# Reading a nanobody interface with a MIP18 family-like domain-containing protein

The target, a MIP18 family-like domain-containing protein: MVTKEEVIEVLKSCYDPEIPINIIDLGLVYGIEIKEDRVHIKMTLTAPGCPMGGLIAEDVKRKVEAIKGVKEAEVELVWEPPWTPDRISEDAMRKITE

The starting binder, a nanobody: DVQLVESGGGLVQPGGSLRLSCAASGRTFSLKVMGWFRQAPGKEREFIGAILIEWGYPYYALSEKGRFTISRDNSKNTLYLQMNSLRPEDTAVYYCAANERFVARVKDMAYWGQGTLVTVSS

Co-folded model of the target and the binder:
């Protein structure tokens, strides 16, 4: 059975196309639910109406489905609450300035 | 395509305040980050802080102790650095910089101003 920690590690390999920070450290992932071999990911984007949104969601779905024990992943894009930069981890902010 | 011009430097006494300005012109719509850097004599250029332009979100170096405030006037494409409680060790050339990427490292900044000298001395 896949764990939340395994999903989070894979999500750290998914990046925003504009900001060079993975989607976990950016604070884009609002929720992860796992039911046996199915994973549901609730996430947002840094800008509403980003034309790359579908590509990012597809990348996330594909990478999570590649985890051993996952048969299906679903990515739900949400816009509430809207994302702001204060969701970026301190570690991640340090990496783009230092 | 982007020009940055700093102003407001000069001689100030310890404990004083100074506000630096950086006027941006040219293709400023492409900018994602603007920031302030400084270089003291004999030292490497160091990051002070930056603003994420889209959100107006200021971010400061970990070494910053809260004496400096960064703000930006979108209507004038002007970045400000408010410096309070100035000390002699704040003596440096202060540089405005900008980037079209969300990165504010010295080696990665795309545009630099020529700098403005701040001298803190009795």
């Amino acid at each position: 059975m896949v764990t939340k920690e395994e999903v989070i590690e894979v999500l750290k390999s998914c990046y925003d196309p504009e900001i060079p920070i993975n989607i976990i450290d950016l604070g884009l992932v609002y929720g992860i639910e796992i039911k046996e071999d199915r994973v549901h990911i609730k996430m947002t984007l840094t800008a509403p109406g980003c034309p790359m949104g579908g590509l990012i969601a597809e990348d996330v779905k594909r990478k999570v489905e590649a985890i051993k024990g996952v048969k299906e992943a679903e990515v739900e894009l949400v816009w509430e609450p809207p994302w702001t930069p204060d969701r970026i981890s301190e570690d991640a902010m340090r990496k783009i300035t230092e | 395509d982007v020009q940055l011009v700093e102003s407001g430097g000069g001689l100030v006494q310890p404990g004083g305040s100074l506000r630096l300005s950086c006027a941006a012109s040219g293709r400023t719509f492409s900018l994602k980050v603007m920031g302030w850097f400084r270089q003291a004599p004999g030292k490497e250029r160091e990051f002070i802080g930056a603003i994420l332009i889209e959100w107006g979100y200021p971010y400061y170096a970990l070494s910053e102790k809260g004496r400096f405030t960064i703000s930006r006037d979108n209507s004038k494409n002007t970045l400000y650095l408010q410096m309070n409680s100035l000390r002699p060790e704040d003596t440096a050339v202060y540089y405005c910089a900008a980037n079209e990427r969300f990165v504010a490292r010295v080696k990665d900044m795309a545009y630099w101003g020529q700098g403005t000298l701040v001298t803190v001395s009795s």

The site combines target loop residues, including E18, I19, P20 and W83, with helical residues from P85 to T97. It offers both nonpolar surface and acidic side chains. The nanobody meets it mainly through its three binding loops, CDR1, CDR2 and CDR3.

All structures and effects on binding described here come from structure prediction, not from experiments. Numbering runs sequentially along each chain rather than following an antibody scheme. Every mutation is in the binder, and each mutant is compared with the reference, the best design up to that point.

## Y57N

What happens when asparagine replaces this CDR2 tyrosine?

Prediction: The modelled interface deteriorates sharply. Y57 rests against target P85 and D86, whereas the mutant cannot be placed reliably on the target. Aromatic rings stack well on proline, and a small amide probably cannot supply that surface. Tyrosine stays.

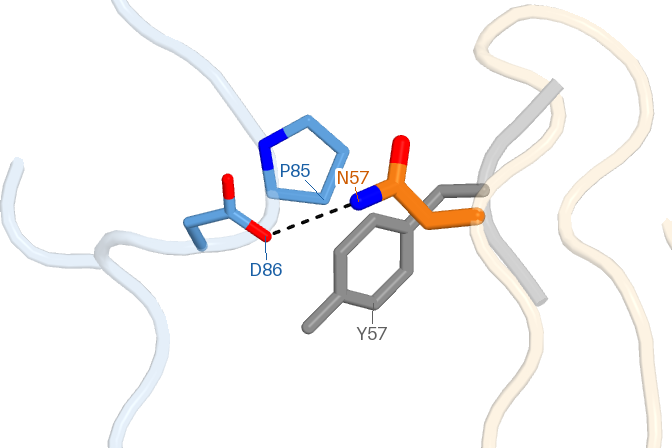
Y57N beside target P85 and D86, with the old side chain gray, the new one orange and target residues blue. Only one of the repeated predictions is pictured each time, with dashes for its possible hydrogen bonds; only those that persist from model to model count as bonds in the text.

## V103I

Does one extra carbon at this CDR3 position matter?

Prediction: The mutant outperforms the reference in silico. V103 only grazes target P20 and I96, while isoleucine settles against P20, plausibly because it reaches farther. V103I is carried forward.

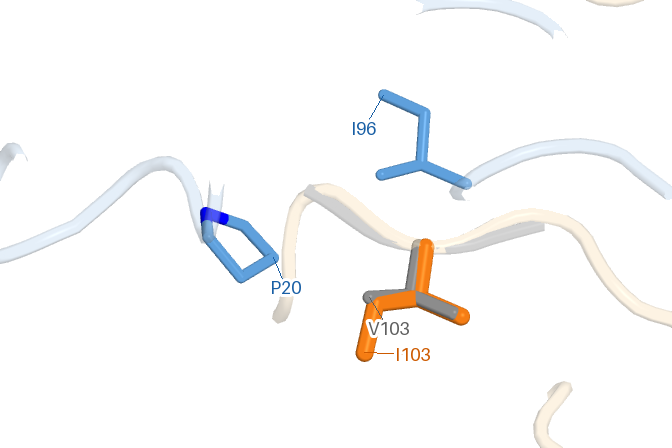
V103I with target P20 and I96.

## L52I and W55M

How does CDR2 respond to a differently branched side chain at 52 and methionine at 55?

Prediction: The pair underperforms in silico and is dropped. L52 lies against target P85, and W55 against W83 and P85. In the mutant, I52 meets target W83 and M55 meets T46. Binder Y57 and Y59 lose target D86 and T97 respectively, framework L62 gains target E90 and M93, and binder E54 approaches the like-charged target E18. The binder appears to shift, though neither mutation can be blamed alone.

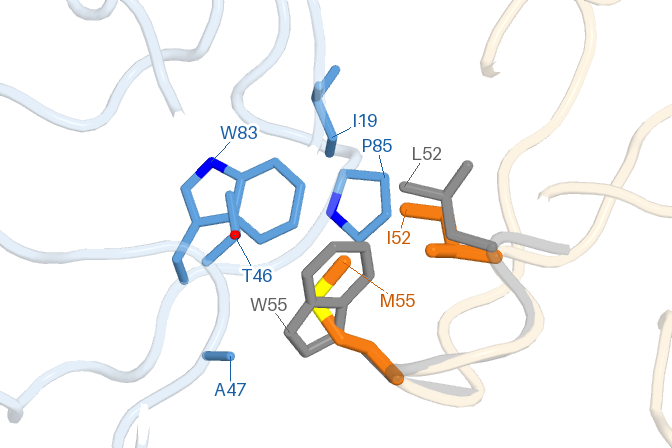
L52I and W55M near target I19, T46, A47, W83 and P85, with the old binder laid onto the new pose.

## F102Y

What does adding a hydroxyl to this CDR3 ring do?

Prediction: The modelled interface holds about level. Either ring lies against target E18 and I19, suggesting that the shared aromatic surface does the work. The reference keeps F102.

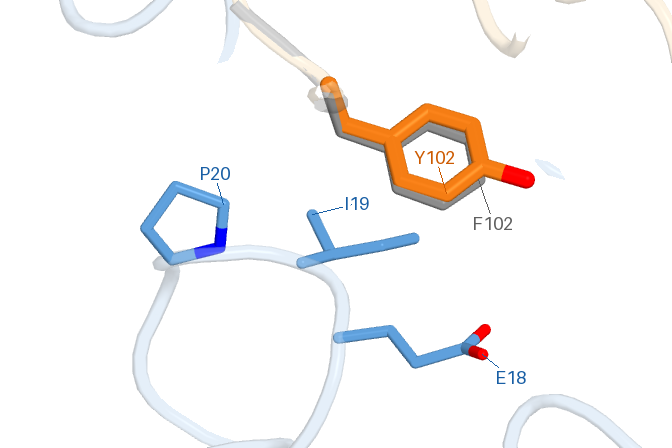
F102Y with target E18, I19 and P20.

## Y59V and I103F

What if CDR2 gives up a ring while CDR3 gains one?

Prediction: The modelled interface deteriorates, and the reference stands. Y59 spans target M93 and T97, but valine reaches only M93. F103 keeps target P20 and adds I96, which also gains a backbone hydrogen bond with binder R105. The lost reach at 59 may outweigh these gains, but the two effects are not separated.

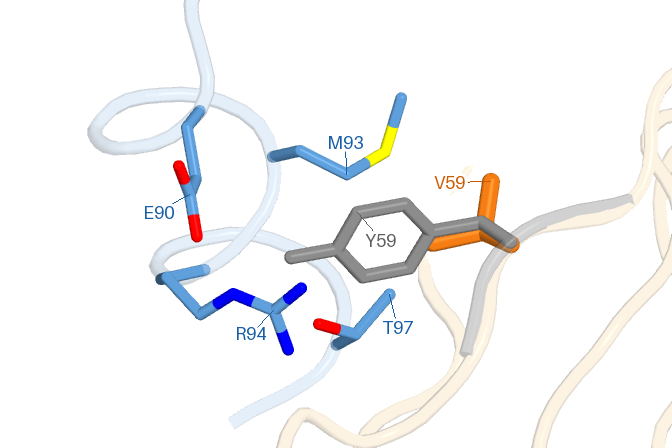
Y59V with target E90, M93, R94 and T97.

## Y57I

Can isoleucine stand in for tyrosine in CDR2?

Prediction: This mutant underperforms badly in silico and is set aside. The ring that covers target P85 and D86 is gone, and no dependable complex emerges. Since polar asparagine and nonpolar isoleucine both fare poorly, tyrosine's size and flat shape probably matter.

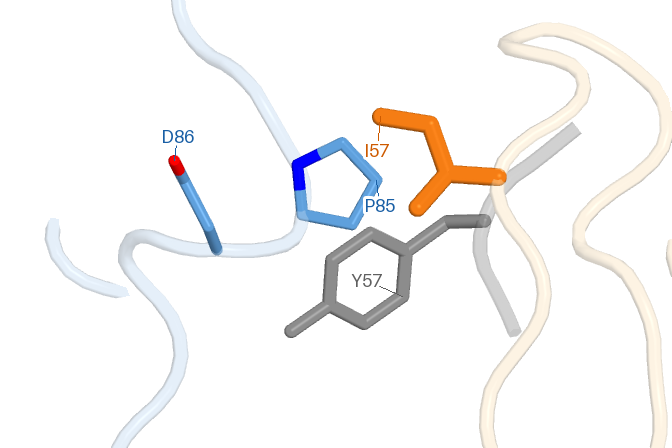
Y57I with target P85 and D86.

## F102Y and R105Y

What follows from placing two tyrosines in CDR3?

Prediction: The modelled interface deteriorates severely, so the pair is not kept. In the reference, F102 touches target E18 and I19, while R105 hydrogen-bonds to the target K95 backbone and lies along T97 and E98. The mutant's placement is uncertain. Because F102Y alone changes little, R105Y is the likely cause, perhaps through losing a flexible, positive hydrogen-bond donor beside acidic E98.

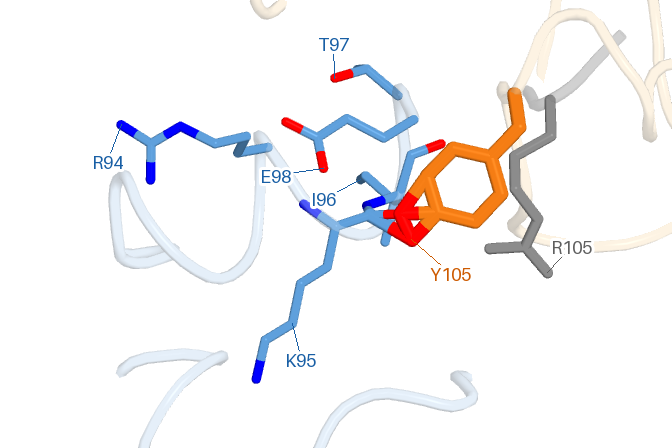
R105Y with target R94 through E98.

## Y57A and Y59V

How does the binder fare with both of these CDR2 tyrosines made smaller?

Prediction: It underperforms by a wide margin in silico, and both tyrosines stay. Their rings cover target P85, D86, M93 and T97, and without them the model finds no convincing arrangement. This fits the other mutations at 57, although it does not apportion the loss.

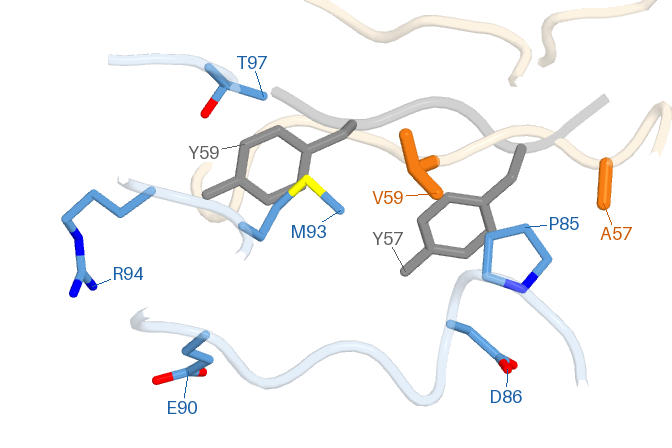
Y57A and Y59V with target residues including P85, D86, M93 and T97.

## W55Y

Is one aromatic residue as good as another at CDR2 position 55?

Prediction: The modelled interface deteriorates greatly. W55 sits against target W83 and P85, but with tyrosine the binder has no trustworthy position. Tryptophan's broader double ring seems necessary to cover this patch, and it is retained.

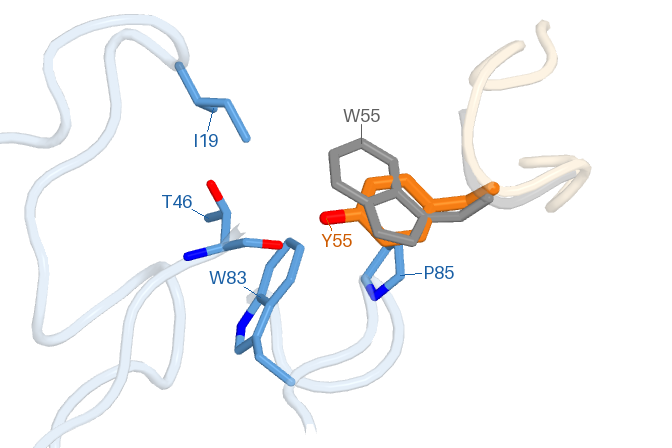
W55Y near target I19, T46, W83 and P85, with the mutant laid onto the earlier design's pose.

## E54R

What comes of reversing a charge in CDR2?

Prediction: The modelled interface improves. E54 has no consistent contact with the target, while arginine brushes target E18, T46 and A47. With such light contact, a reasonable inference is that a positive charge suits the neighbourhood of E18 better than a negative one. The reference now carries E54R and V103I.

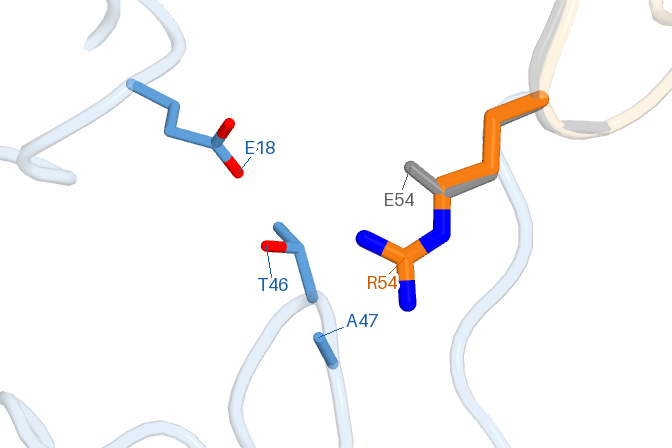
E54R with target E18, T46 and A47.

## W55M and Y57F

What if CDR2 takes methionine at 55 and loses the hydroxyl at 57?

Prediction: In silico, the mutant underperforms heavily and is discarded. W55 in this reference covers target I19, W83 and P85, whereas methionine merely skims I19 and T46. F57 keeps target P85 but trades D86 for W83. The salt bridge from CDR1 K32 to target E18 disappears, as does the contact of binder Y59 with target T97. Both mutants containing W55M rearrange the interface, but neither isolates its effect.

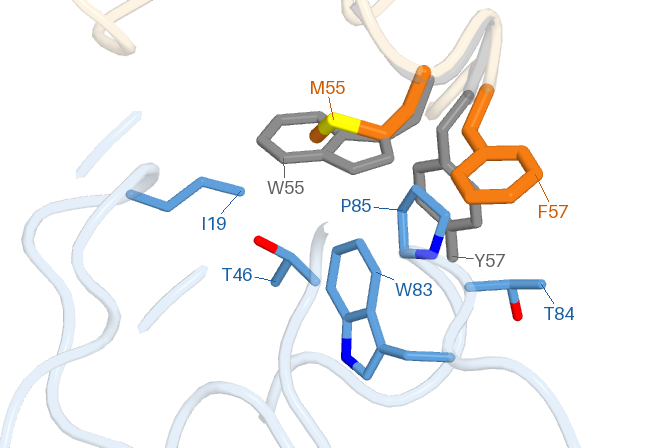
W55M and Y57F near target I19, T46, W83, T84 and P85, with the old binder laid onto the new pose.

## Y59F

Does the hydroxyl at CDR2 position 59 contribute?

Prediction: The mutant roughly matches the reference in silico. Phenylalanine spans target M93 and T97 as tyrosine does, although binder A104 loses touch with T97. The ring appears to be the useful part. Y59 remains.

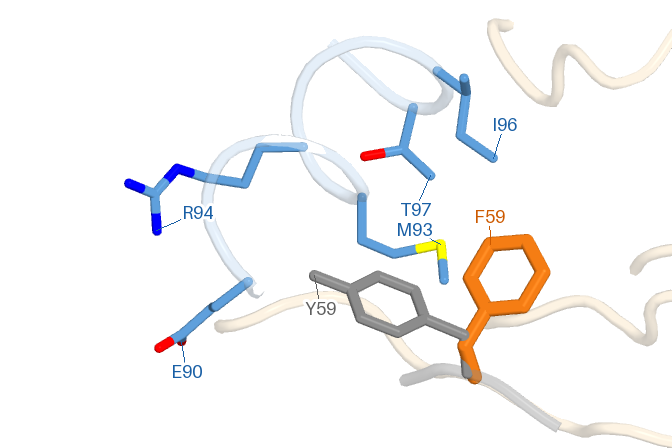
Y59F with target E90, M93, R94, I96 and T97.

## I103S

How does a small polar residue do at CDR3 position 103?

Prediction: The modelled interface deteriorates, so isoleucine stays. In the current reference, I103 lightly touches target P20 and I96, and serine keeps only a faint contact with I96. A short hydroxyl side chain is probably a poor partner for these nonpolar residues.

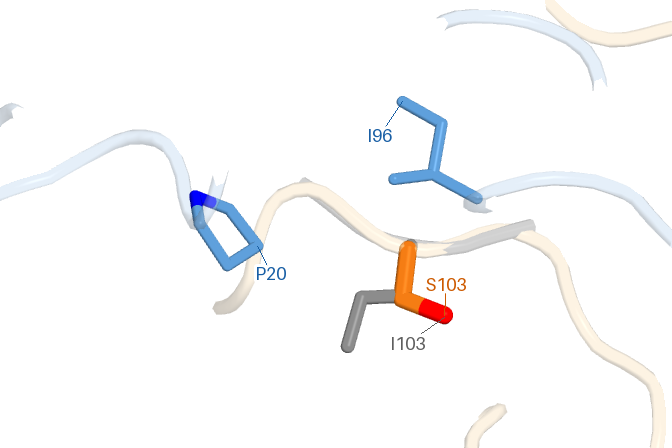
I103S with target P20 and I96.

## R54L

Can neutral leucine take the place of arginine in CDR2?

Prediction: Leucine underperforms in silico. The glancing contacts with target E18, T46 and A47 vanish, and binder A104 leaves target T97. Arginine, which is kept, ranks above both glutamate and leucine, consistent with a benefit from its charge, its reach or both.

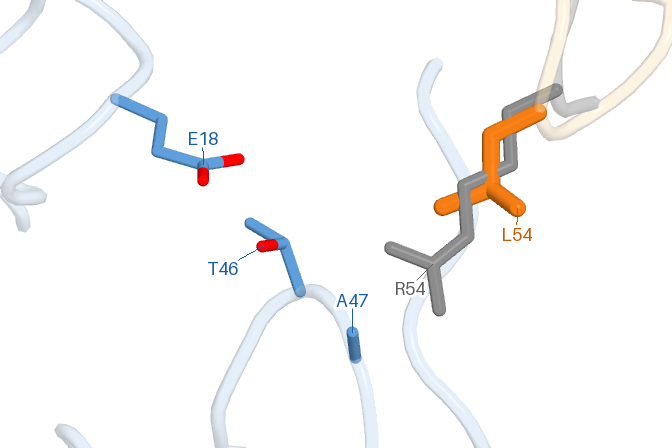
R54L with target E18, T46 and A47.

## K32R and R105L

What happens when CDR1 gains an arginine and CDR3 loses one?

Prediction: The modelled interface deteriorates steeply, and neither mutation is adopted. R32 preserves the salt bridge to target E18. L105, however, loses the hydrogen bond to target K95 and the close fit along T97 and E98, only grazing that stretch. New contacts from binder W55 to target T46 and binder V106 to target I96 do not compensate. Position 105 is the likelier cause, though K32R is not tested alone.

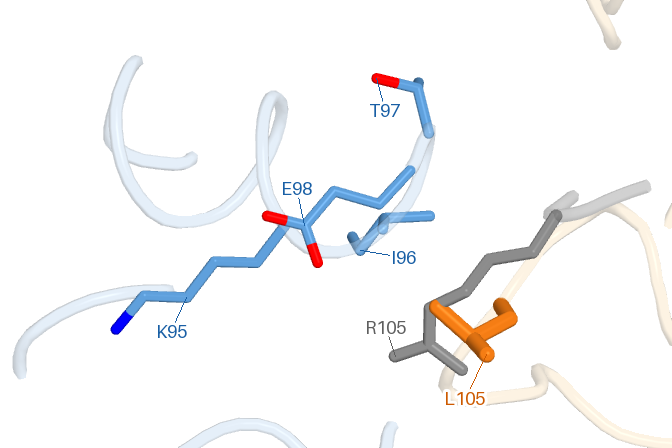
R105L with target K95, I96, T97 and E98.

## L52A

What is the effect of trimming this CDR2 leucine to a methyl group?

Prediction: The mutant underperforms in silico, and leucine remains. L52 reaches target P85, while alanine makes no lasting contact. Binder Y59 moves from target T97 to P85, and binder Y57 loses target D86. Leucine may therefore help position the neighbouring rings.

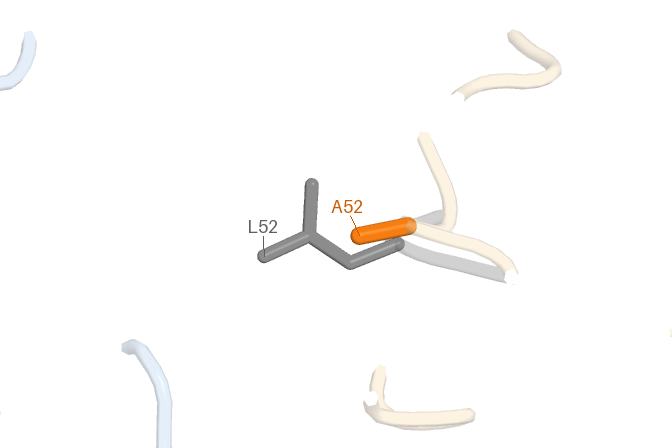
L52A with the old binder laid onto the new pose and no target residue near enough to draw.

## I103W

How does the largest side chain fare at CDR3 position 103?

Prediction: With tryptophan, the modelled interface deteriorates, leaving the reference unchanged. W103 presses against target P20 and I96, which isoleucine only brushes. Yet binder A104 loses target T97, and binder R105 loses its hydrogen bond to target K95. The added bulk may displace the rest of the loop.

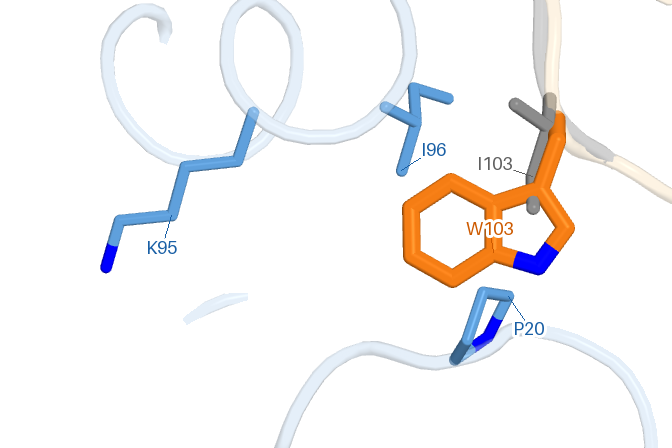
I103W with target P20, K95 and I96.

## F102Y and I103V

What if CDR3 combines tyrosine at 102 with a return to valine at 103?

Prediction: The pair outperforms the reference in silico and is carried forward. Y102 lies against target E18 and I19 as phenylalanine does, V103 grazes target P20 and I96 as isoleucine does, and binder A104 loses target T97. These contacts do not explain the gain. Before E54R, F102Y alone is neutral and valine trails isoleucine, so the effects appear to depend on context.

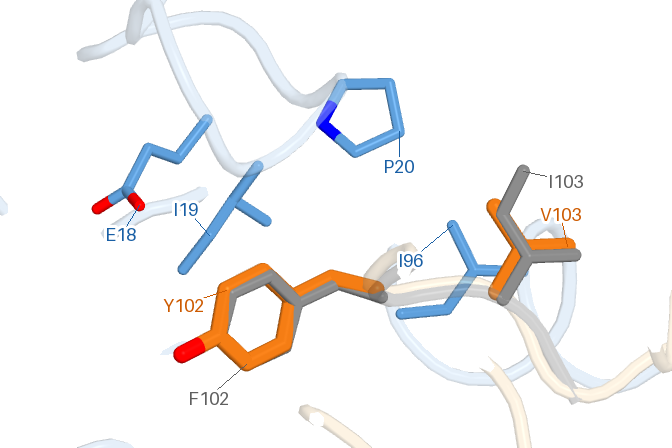
F102Y and I103V with target E18, I19, P20 and I96.

## The resulting design

The best design overall: DVQLVESGGGLVQPGGSLRLSCAASGRTFSLKVMGWFRQAPGKEREFIGAILIRWGYPYYALSEKGRFTISRDNSKNTLYLQMNSLRPEDTAVYYCAANERYVARVKDMAYWGQGTLVTVSS

It differs from the start by E54R and F102Y. It far outperforms the start in silico, and its interface is predicted with confidence.

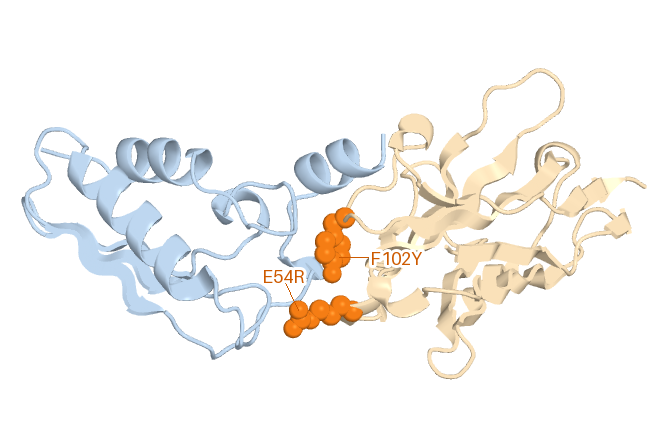
The whole final complex, with the target pale blue, the binder pale orange and the side chains changed by E54R and F102Y as orange spheres.

## What this target wants from a binder

The predictions favor broad, nonpolar side chains in CDR2 around target P85: leucine at 52, tryptophan at 55, which also covers target I19 and W83, and tyrosine at 57. At binder position 59, either tyrosine or phenylalanine spans target M93 and T97.

They also favor positive charge near target E18, where binder K32 forms a salt bridge and binder R54 rests on nearby target A47. In CDR3, A104 and R105 hydrogen-bond to the target backbone at I96, and R105 also engages K95 and lies along T97 and E98. Framework F47 adds contact with target T97. Binder position 102 accepts phenylalanine or tyrosine, and 103 suits valine or isoleucine, with Y102 and V103 the best pairing tried alongside R54.

The predictions argue against shrinking binder residues 52 or 55, removing the ring at 57, or placing serine or tryptophan at 103. Removing the ring at 59 or replacing R105 also looks costly, although that evidence comes only from paired mutations.